Interviewer: The target is a protease inhibitor I42 family protein from Hyphomicrobiales, and the binder is a nanobody, numbered here sequentially along its chain.
Target sequence: MRALSACLLLAAAMLTAAGAKADAADQTLQLTVGQEAAIELEENPSTGYQWTIDARAGVNASILRITDRGFSRNADGKRLLGAPGIHRWSIAATSAGSASVTFVYRRSWEATPVRRHQVTVQAVAR
Starting nanobody: DVQLVESGGGLVQPGGSLRLSCAASESTFSLFSMAWYRQGPGEQRELVAVINIFGSTNYADSVKGRFTISRDNAKNMVYLLMSNLRPEDTAVYYCNRRVGGPWGQGTQVTVSS

Folding the sequences together gives this model.
Amino acid sequence: MRALSACLLLAAAMLTAAGAKADAADQTLQLTVGQEAAIELEENPSTGYQWTIDARAGVNASILRITDRGFSRNADGKRLLGAPGIHRWSIAATSAGSASVTFVYRRSWEATPVRRHQVTVQAVAR
Amino acid sequence: DVQLVESGGGLVQPGGSLRLSCAASESTFSLFSMAWYRQGPGEQRELVAVINIFGSTNYADSVKGRFTISRDNAKNMVYLLMSNLRPEDTAVYYCNRRVGGPWGQGTQVTVSS
Repeated sequence: MRALSACLLLAAAMLTAAGAKADAADQTLQLTVGQEAAIELEENPSTGYQWTIDARAGVNASILRITDRGFSRNADGKRLLGAPGIHRWSIAATSAGSASVTFVYRRSWEATPVRRHQVTVQAVAR
Repeated sequence: DVQLVESGGGLVQPGGSLRLSCAASESTFSLFSMAWYRQGPGEQRELVAVINIFGSTNYADSVKGRFTISRDNAKNMVYLLMSNLRPEDTAVYYCNRRVGGPWGQGTQVTVSS
């Protein structure tokens, strides 16, 4: 019990620290109001992980229009079960200003995400 | 928008070593699994090594124990350390996202005596 508990704590801490510290690079997008941009994130649904939007982490998100464009694999990925693909969204600002949205990579039955990706939009009037 | 520039290839004797580098344009590099591919004369491009977004690696059987893939997310770099090179390792080597994307020019590796 002592050895297993110490091993589990060390393994969990190492995995948690590595996962938490390996946050995805954030993006800043410079857009004109109404201009759409694509957001592409690698996803492997066979692992149970998926990208979702963390609604509570957004800043001024009411000025953003975000459309989920779905998941796809390229031709090679379609031939191999369990291969990763790309989840795509489109994003636009509906008014001038600065806003952000945060995506999280997690399993739907787990509370703690293993990755975060923040997208900041700086939008100017047309 | 992503550009990939491979370097570090060259002419090497059997049993020798090379380290290939892949420079990626910045922004979302760390969000994607990266891979090295190679294409020999008249052959299709084949997967050689993968490093996923968590740093876990996987290798083609033909290179296991001889090649090591690594990444530096802060510098947007991917590396392939090749040791104990054989003539059949002769190819143009490319890096790319595991999910695909535009290809770079590649870097030629030639293993001959």
The structures are computed, and so is every outcome: what we discuss is how binding is predicted to change, not how it was measured to change. Trial 1 makes two substitutions, Thr28 to Asn and Val99 to Ile. Does the pair make this binder a better binder?

Designer: Thr28, in CDR1, rests against target Gln27. Val99, in CDR3, nestles against target Glu42, Pro84, Gly85 and Ile86, and its backbone hydrogen-bonds to target Asn74. No, the pair makes a much worse one, by prediction. The model no longer places the binder reliably, so there are no new contacts to read. Ile is slightly larger than Val, which may matter in so enclosed a spot, but the trial can't say which substitution does the harm. The starting design stays the best design so far.

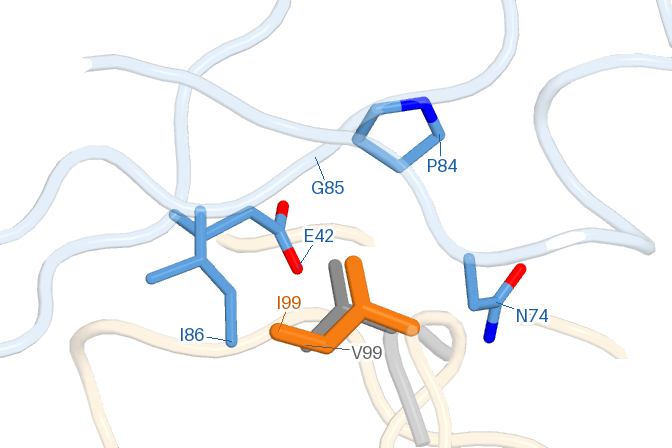
Close-up of Val99 to Ile, with the old side chain in gray, the new one in orange and target residues Glu42, Asn74, Pro84, Gly85 and Ile86 in blue. These views use one predicted model apiece and draw its polar contacts as dashes; a bond that most other predictions lack is treated as absent in the text.

Interviewer: Trial 2 is Ser27 to Gly. Verdict?

Designer: Ser27, in CDR1, sits at the edge of the interface and only grazes target Ala25. Neutral: predicted binding is about the same. Gly27 grazes Ala25 just as lightly, and a side chain that does so little there probably isn't missed. The substitution isn't carried forward.

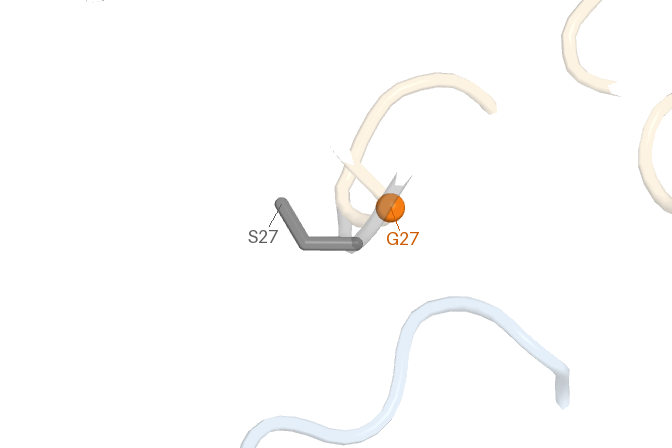
Close-up of Ser27 to Gly, where no target residue is close enough to be drawn.

Interviewer: Trial 3 pairs Phe32 to His with Ile53 to Leu. Is binding to the target diminished in this variant?

Designer: Phe32, in CDR1, lies against target Glu40, Leu41 and Glu42. Ile53, in CDR2, lies against target Tyr105 and Arg115, with a backbone hydrogen bond to Arg115. Yes, binding is predicted to be diminished. His32 keeps Leu41 and Glu42 but loses Glu40. Leu53 keeps only the backbone hydrogen bond, and the binder's Thr28 also lets go of Gln27. The likely reason is lost nonpolar contact, though the two substitutions can't be told apart. The best design so far is unchanged.

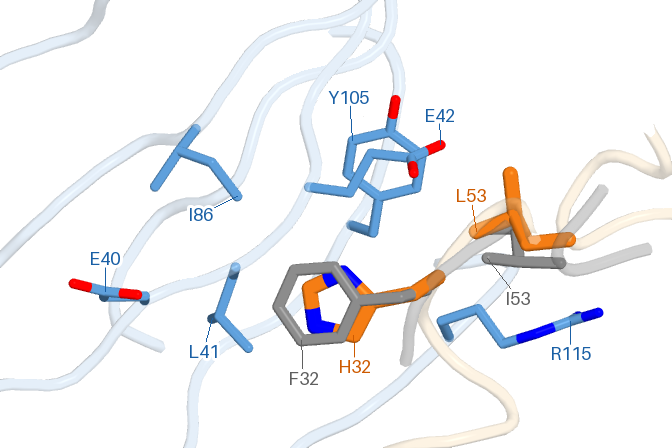
Close-up of Phe32 to His and Ile53 to Leu, with target Glu40, Leu41, Glu42, Ile86, Tyr105 and Arg115 drawn.

Interviewer: Trial 4 is Phe32 to Tyr together with Ser33 to Arg. A better binder?

Designer: Phe32 has the contacts I just described. Its neighbor Ser33 hydrogen-bonds to target Glu42 through both its side chain and its backbone. No, a far worse one is predicted. The model can't settle on a way for this variant to bind, so neither new residue has contacts worth reading. Arg carries a charge opposite to that of Glu42, but it is also much larger than Ser, and size may be the problem. Tyr32 changed too, so that stays open. Nothing is carried forward.

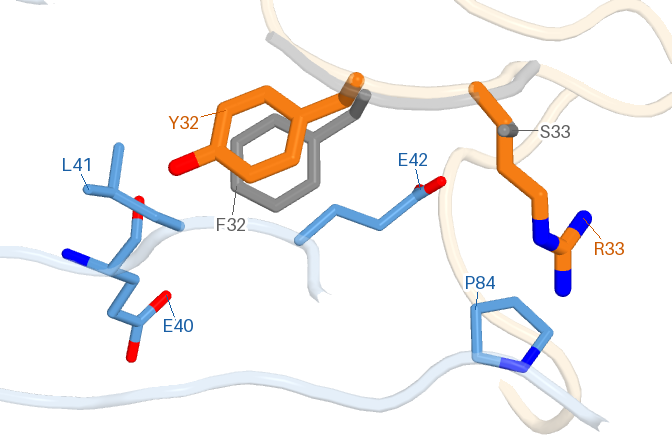
Close-up of Phe32 to Tyr and Ser33 to Arg, with the variant laid onto the earlier design's pose and target Glu40, Leu41, Glu42 and Pro84 drawn.

Interviewer: Trial 5 changes that position alone, Ser33 to Tyr. Verdict?

Designer: Ser33 still makes its two kinds of hydrogen bond to Glu42. Detrimental, and by a large predicted margin. Again no dependable binding pose comes out. Tyr can hydrogen-bond as Ser can, so its bulk is the likelier culprit. Ser33 stays.

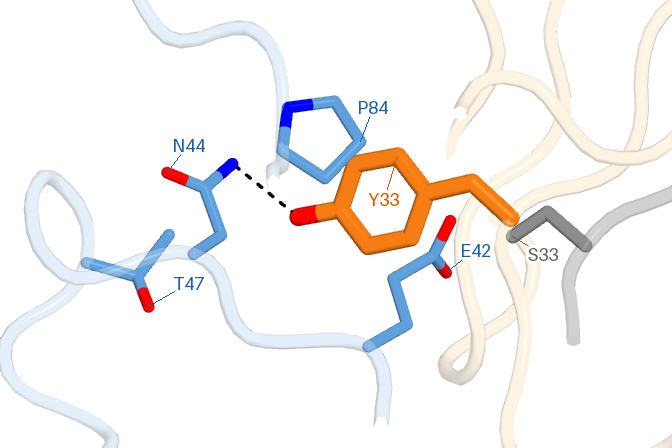
Close-up of Ser33 to Tyr, with target Glu42, Asn44, Thr47 and Pro84 drawn.

Interviewer: Trial 6 is Phe32 to Lys, which puts a positive charge near two target glutamates. Is binding diminished?

Designer: Phe32 is the residue lying across Glu40, Leu41 and Glu42. Yes, the prediction is diminished binding. Lys32 hardly meets Glu42 and forms no salt bridge. Elsewhere, Thr28 loses Gln27, and the binder's Arg97 loses its salt bridge with Glu40. Charge alone doesn't seem to replace the broad nonpolar face of Phe. The best design so far keeps Phe32.

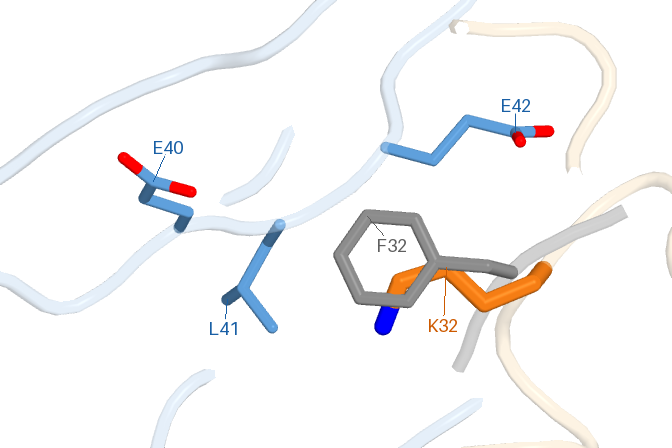
Close-up of Phe32 to Lys, with target Glu40, Leu41 and Glu42 drawn.

Interviewer: Trial 7 joins Ser33 to Lys with Ile53 to Phe. Does that improve the binder?

Designer: Ser33 is the hydrogen-bonding partner of Glu42, and Ile53 covers Tyr105 and Arg115. No, the variant is predicted to be far worse. The modelled complex is too uncertain to give contacts for either residue. Lys33 is another large side chain in place of a small one, which may be the trouble, but this trial doesn't isolate it from Phe53. Neither is kept.

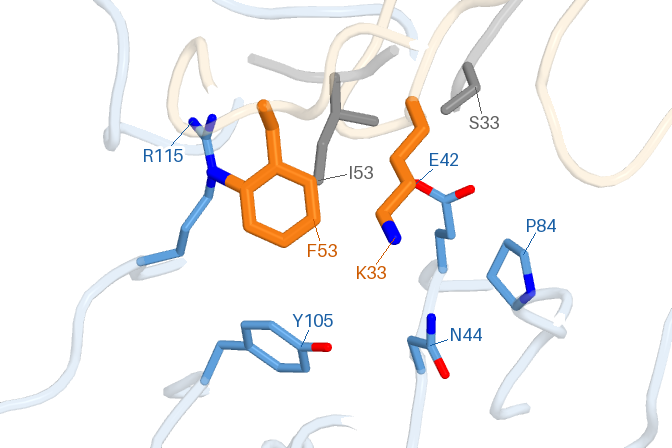
Close-up of Ser33 to Lys and Ile53 to Phe, with target Glu42, Asn44, Pro84, Tyr105 and Arg115 drawn.

Interviewer: Trial 8 tries Ile53 to Phe again, now with Phe54 to Ile. Verdict?

Designer: Ile53 touches Tyr105 and Arg115, and Phe54, beside it in CDR2, touches target Tyr105 and Val114. Beneficial, by prediction, and this becomes the best design so far. Phe53 now reaches Glu42 and Trp51 as well as Tyr105 and Arg115, and keeps the backbone hydrogen bond to Arg115. Ile54 keeps Val114 only. Ser30 gains a hydrogen bond to Arg115, while Arg97 loses its salt bridge with Glu40. A larger aromatic side chain at 53 plausibly helps beside Trp51 and Tyr105, but the pair shares the credit.

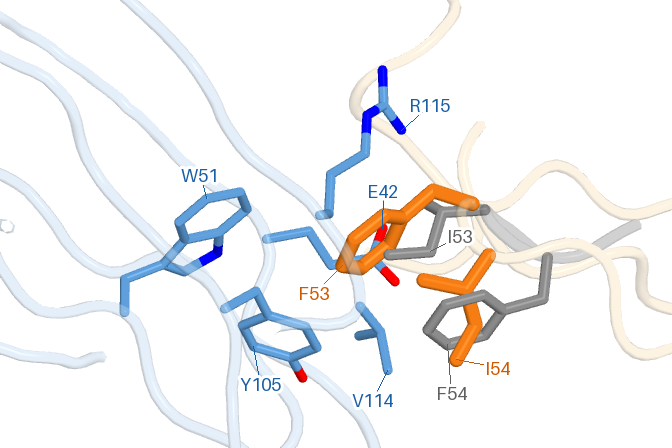
Close-up of Ile53 to Phe and Phe54 to Ile, with target Glu42, Trp51, Tyr105, Val114 and Arg115 drawn.

Interviewer: Trial 9 starts from that design and makes Ile54 to Phe and Arg98 to Leu. Is binding diminished?

Designer: Ile54 rests on Val114, and Arg98, in CDR3, rests on target Pro84. Yes, strongly diminished, the model predicts. Yet Phe54 still meets Val114 and Leu98 still meets Pro84. The losses are elsewhere: Ser30's hydrogen bond to Arg115 and Phe53's contact with Trp51. Those may contribute, but they hardly account for so large a drop, and the two substitutions aren't separated. The trial 8 design remains the best.

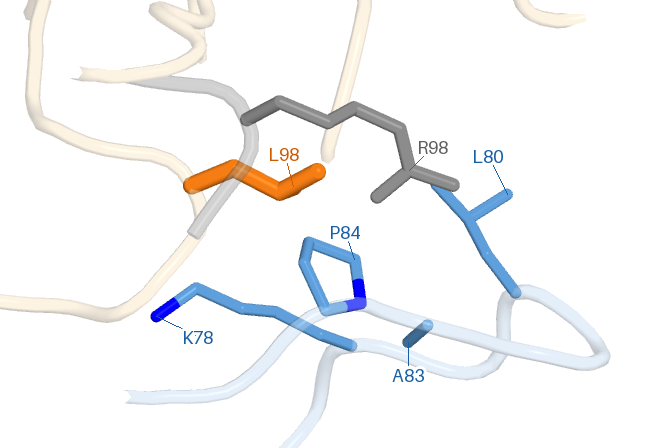
Close-up of Arg98 to Leu, with target Lys78, Leu80, Ala83 and Pro84 drawn.

Interviewer: Trial 10 returns to Thr28 to Asn, this time alone. A better binder?

Designer: Thr28 lies against Gln27. No, it's no different, as far as the predictions show. Asn28 has no lasting contact with the target, though Ile54 picks up Tyr105. The Gln27 contact therefore seems to be worth little. That casts some suspicion on Val99 to Ile in trial 1, although the background has changed since. Thr28 stays.

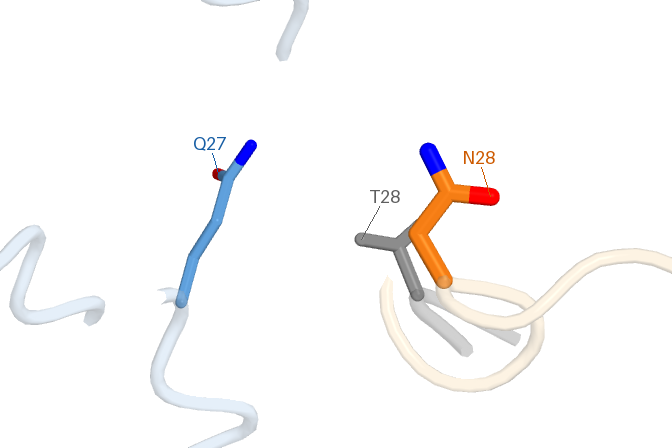
Close-up of Thr28 to Asn, with target Gln27 drawn.

Interviewer: Trial 11 is Asn52 to Thr with Thr57 to Leu. Verdict?

Designer: Both residues are in CDR2, and neither has a lasting contact with the target. Beneficial, the predictions say, so both substitutions join the best design so far. Thr52 and Leu57 don't touch the target either. The one listed gain is Ile54 meeting Tyr105, and trial 10 showed the same gain without any improvement. The contacts don't explain this result, and the two can't be ranked against each other.

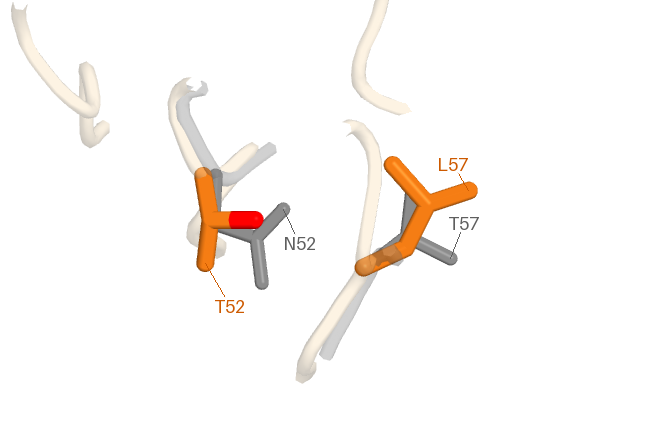
Close-up of Asn52 to Thr and Thr57 to Leu, where no target residue is close enough to be drawn.

Interviewer: Trial 12 is Phe32 to Trp. Is binding diminished?

Designer: In the current design, Phe32 touches only Glu42. No, it is predicted to be enhanced, and Trp32 is carried forward. It spreads over Glu40, Leu41, Glu42 and Ile86. The larger aromatic surface is the likely reason, and here the substitution stands alone.

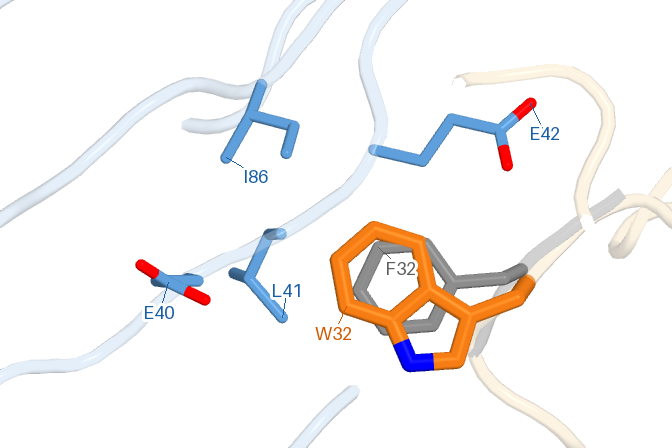
Close-up of Phe32 to Trp, with target Glu40, Leu41, Glu42 and Ile86 drawn.

Interviewer: Trial 13 puts Ile back in place of Phe53. Does that make a better binder?

Designer: Phe53 covers Glu42, Trp51, Tyr105 and Arg115. No, a worse one, by prediction. Ile53 keeps Tyr105 and a backbone hydrogen bond to Arg115, but not Glu42 or Trp51, and the binder's Leu31 loses target Leu41. The smaller side chain probably covers too little. This isolates position 53: in this background, Phe is favored over Ile, and it stays.

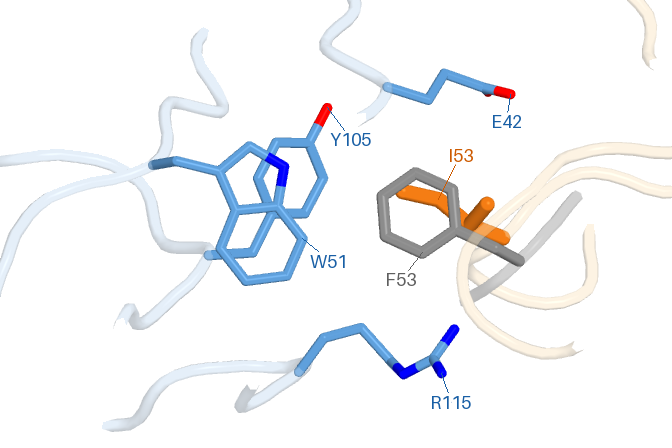
Close-up of Phe53 to Ile, with target Glu42, Trp51, Tyr105 and Arg115 drawn.

Interviewer: Trial 14 is Ser33 to Arg by itself. Verdict?

Designer: Ser33 still hydrogen-bonds to Glu42 through side chain and backbone. Detrimental, with a large predicted loss. Once more the model finds no trustworthy pose. With Phe32 to Tyr out of the picture, Arg33 is enough to cause the damage here, probably through its size. Ser33 stays.

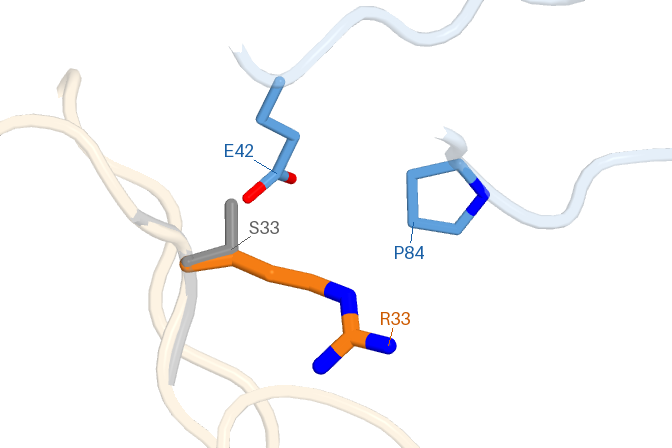
Close-up of Ser33 to Arg, with the variant laid onto the earlier design's pose and target Glu42 and Pro84 drawn.

Interviewer: Trial 15 makes both Ser30 and Ser33 into Ile. Is binding diminished?

Designer: Ser30 hydrogen-bonds to Arg115 through side chain and backbone, and Ser33 does the same with Glu42. Yes, greatly diminished, according to the prediction. The whole binder shifts on the target. Ile30 merely brushes target Thr28, while Ile33 touches Glu40, Leu41, Glu42 and Ile86, with a backbone hydrogen bond to Glu40. Arg98 gains a salt bridge with target Asp76, but the binder's Thr28, Leu31 and Trp32 each lose a contact. Ile can't replace the side-chain hydrogen bonds of Ser, a likely part of the cost, though the shares of 30 and 33 are unknown. Both serines remain.

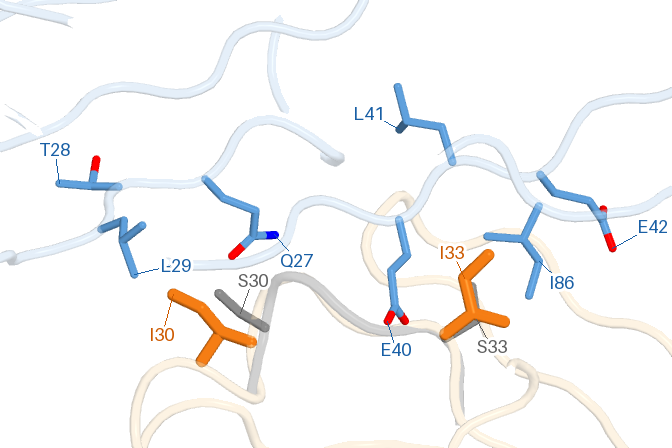
Close-up of Ser30 to Ile and Ser33 to Ile, with the old binder laid onto the new pose and target Gln27, Thr28, Leu29, Glu40, Leu41, Glu42 and Ile86 drawn.

Interviewer: Trial 16 is Trp32 to Tyr with Phe53 to Met. An improvement?

Designer: Trp32 spans Glu40, Leu41, Glu42 and Ile86, and Phe53 spans Glu42, Trp51, Tyr105 and Arg115. No, the pair is predicted to be worse. Tyr32 touches Glu42 and hydrogen-bonds to the backbone of Glu40, but loses Leu41 and Ile86. Met53 keeps most of its contacts, with a backbone hydrogen bond to Arg115, while Leu31 loses Leu41. Less aromatic surface is a plausible reason, shared between the two. The best design so far holds.

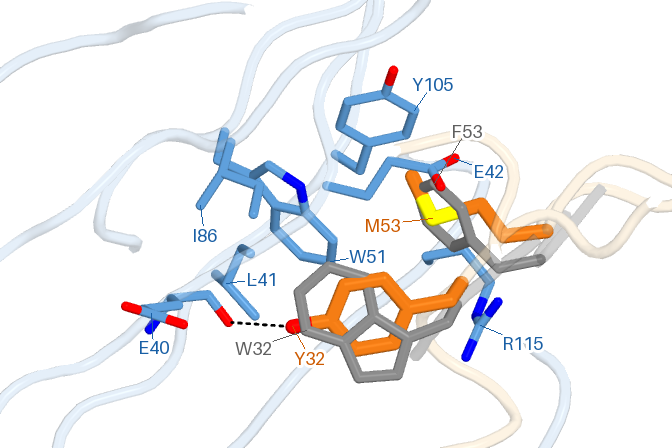
Close-up of Trp32 to Tyr and Phe53 to Met, with target Glu40, Leu41, Glu42, Trp51, Ile86, Tyr105 and Arg115 drawn.

Interviewer: Trial 17 is Ser30 to Thr. Verdict?

Designer: Ser30 hydrogen-bonds to Arg115 through side chain and backbone. Neutral, by prediction. Thr30 makes the same hydrogen bonds, and its hydroxyl group is probably what counts. Ser30 stays.

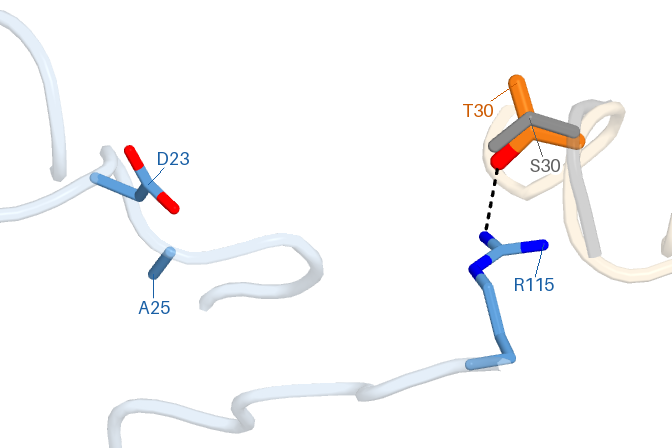
Close-up of Ser30 to Thr, with target Asp23, Ala25 and Arg115 drawn.

Interviewer: Which design is the overall best?

Designer: The one from trial 12. It differs from the start by Phe32 to Trp, Asn52 to Thr, Ile53 to Phe, Phe54 to Ile and Thr57 to Leu, and it is predicted to bind far better than the start.
Final sequence: DVQLVESGGGLVQPGGSLRLSCAASESTFSLWSMAWYRQGPGEQRELVAVITFIGSLNYADSVKGRFTISRDNAKNMVYLLMSNLRPEDTAVYYCNRRVGGPWGQGTQVTVSS

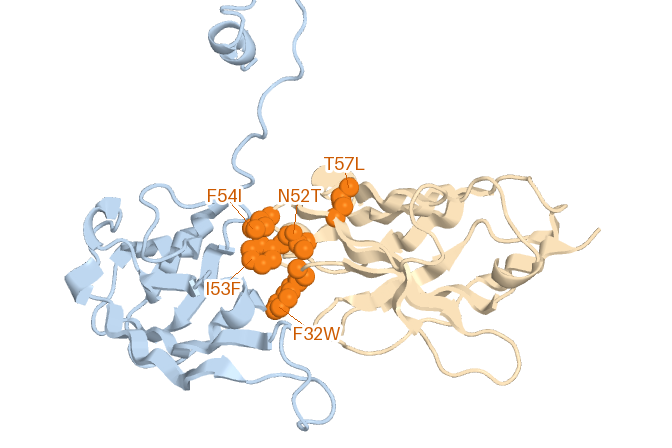
The whole final complex, with the target in pale blue, the binder in pale orange and the side chains that differ from the start as orange spheres.

Interviewer: What does this target want from a binder?

Designer: The predictions favor broad aromatic side chains at two positions. At 32, Trp does best across Glu40, Leu41, Glu42 and Ile86. Phe is next, Lys alone is worse, and His and Tyr appear only in losing pairs. At 53, Phe suits Glu42, Trp51, Tyr105 and Arg115. Ile alone is worse, and Leu and Met were tried only alongside other changes.

Position 33 calls for a small, polar Ser facing Glu42. Tyr and Arg each fail badly alone, and Lys and Ile fail in pairs, so avoid bulk there, even with a favorable charge. Position 30 accepts Ser or Thr, both hydrogen-bonding to Arg115, and Ile is doubtful.

In CDR3, Val99 sits against Glu42, Pro84, Gly85 and Ile86 and is best left alone, though its one substitution came in a pair. Arg98 on Pro84 deserves similar caution. Ile54, Thr52 and Leu57 belong to improved designs, but their separate worth is unproven. Positions 27 and 28 tolerate the changes tried alone, so they look like poor places to seek gains. All of this is what the models favor; whether any of these designs really binds is unknown.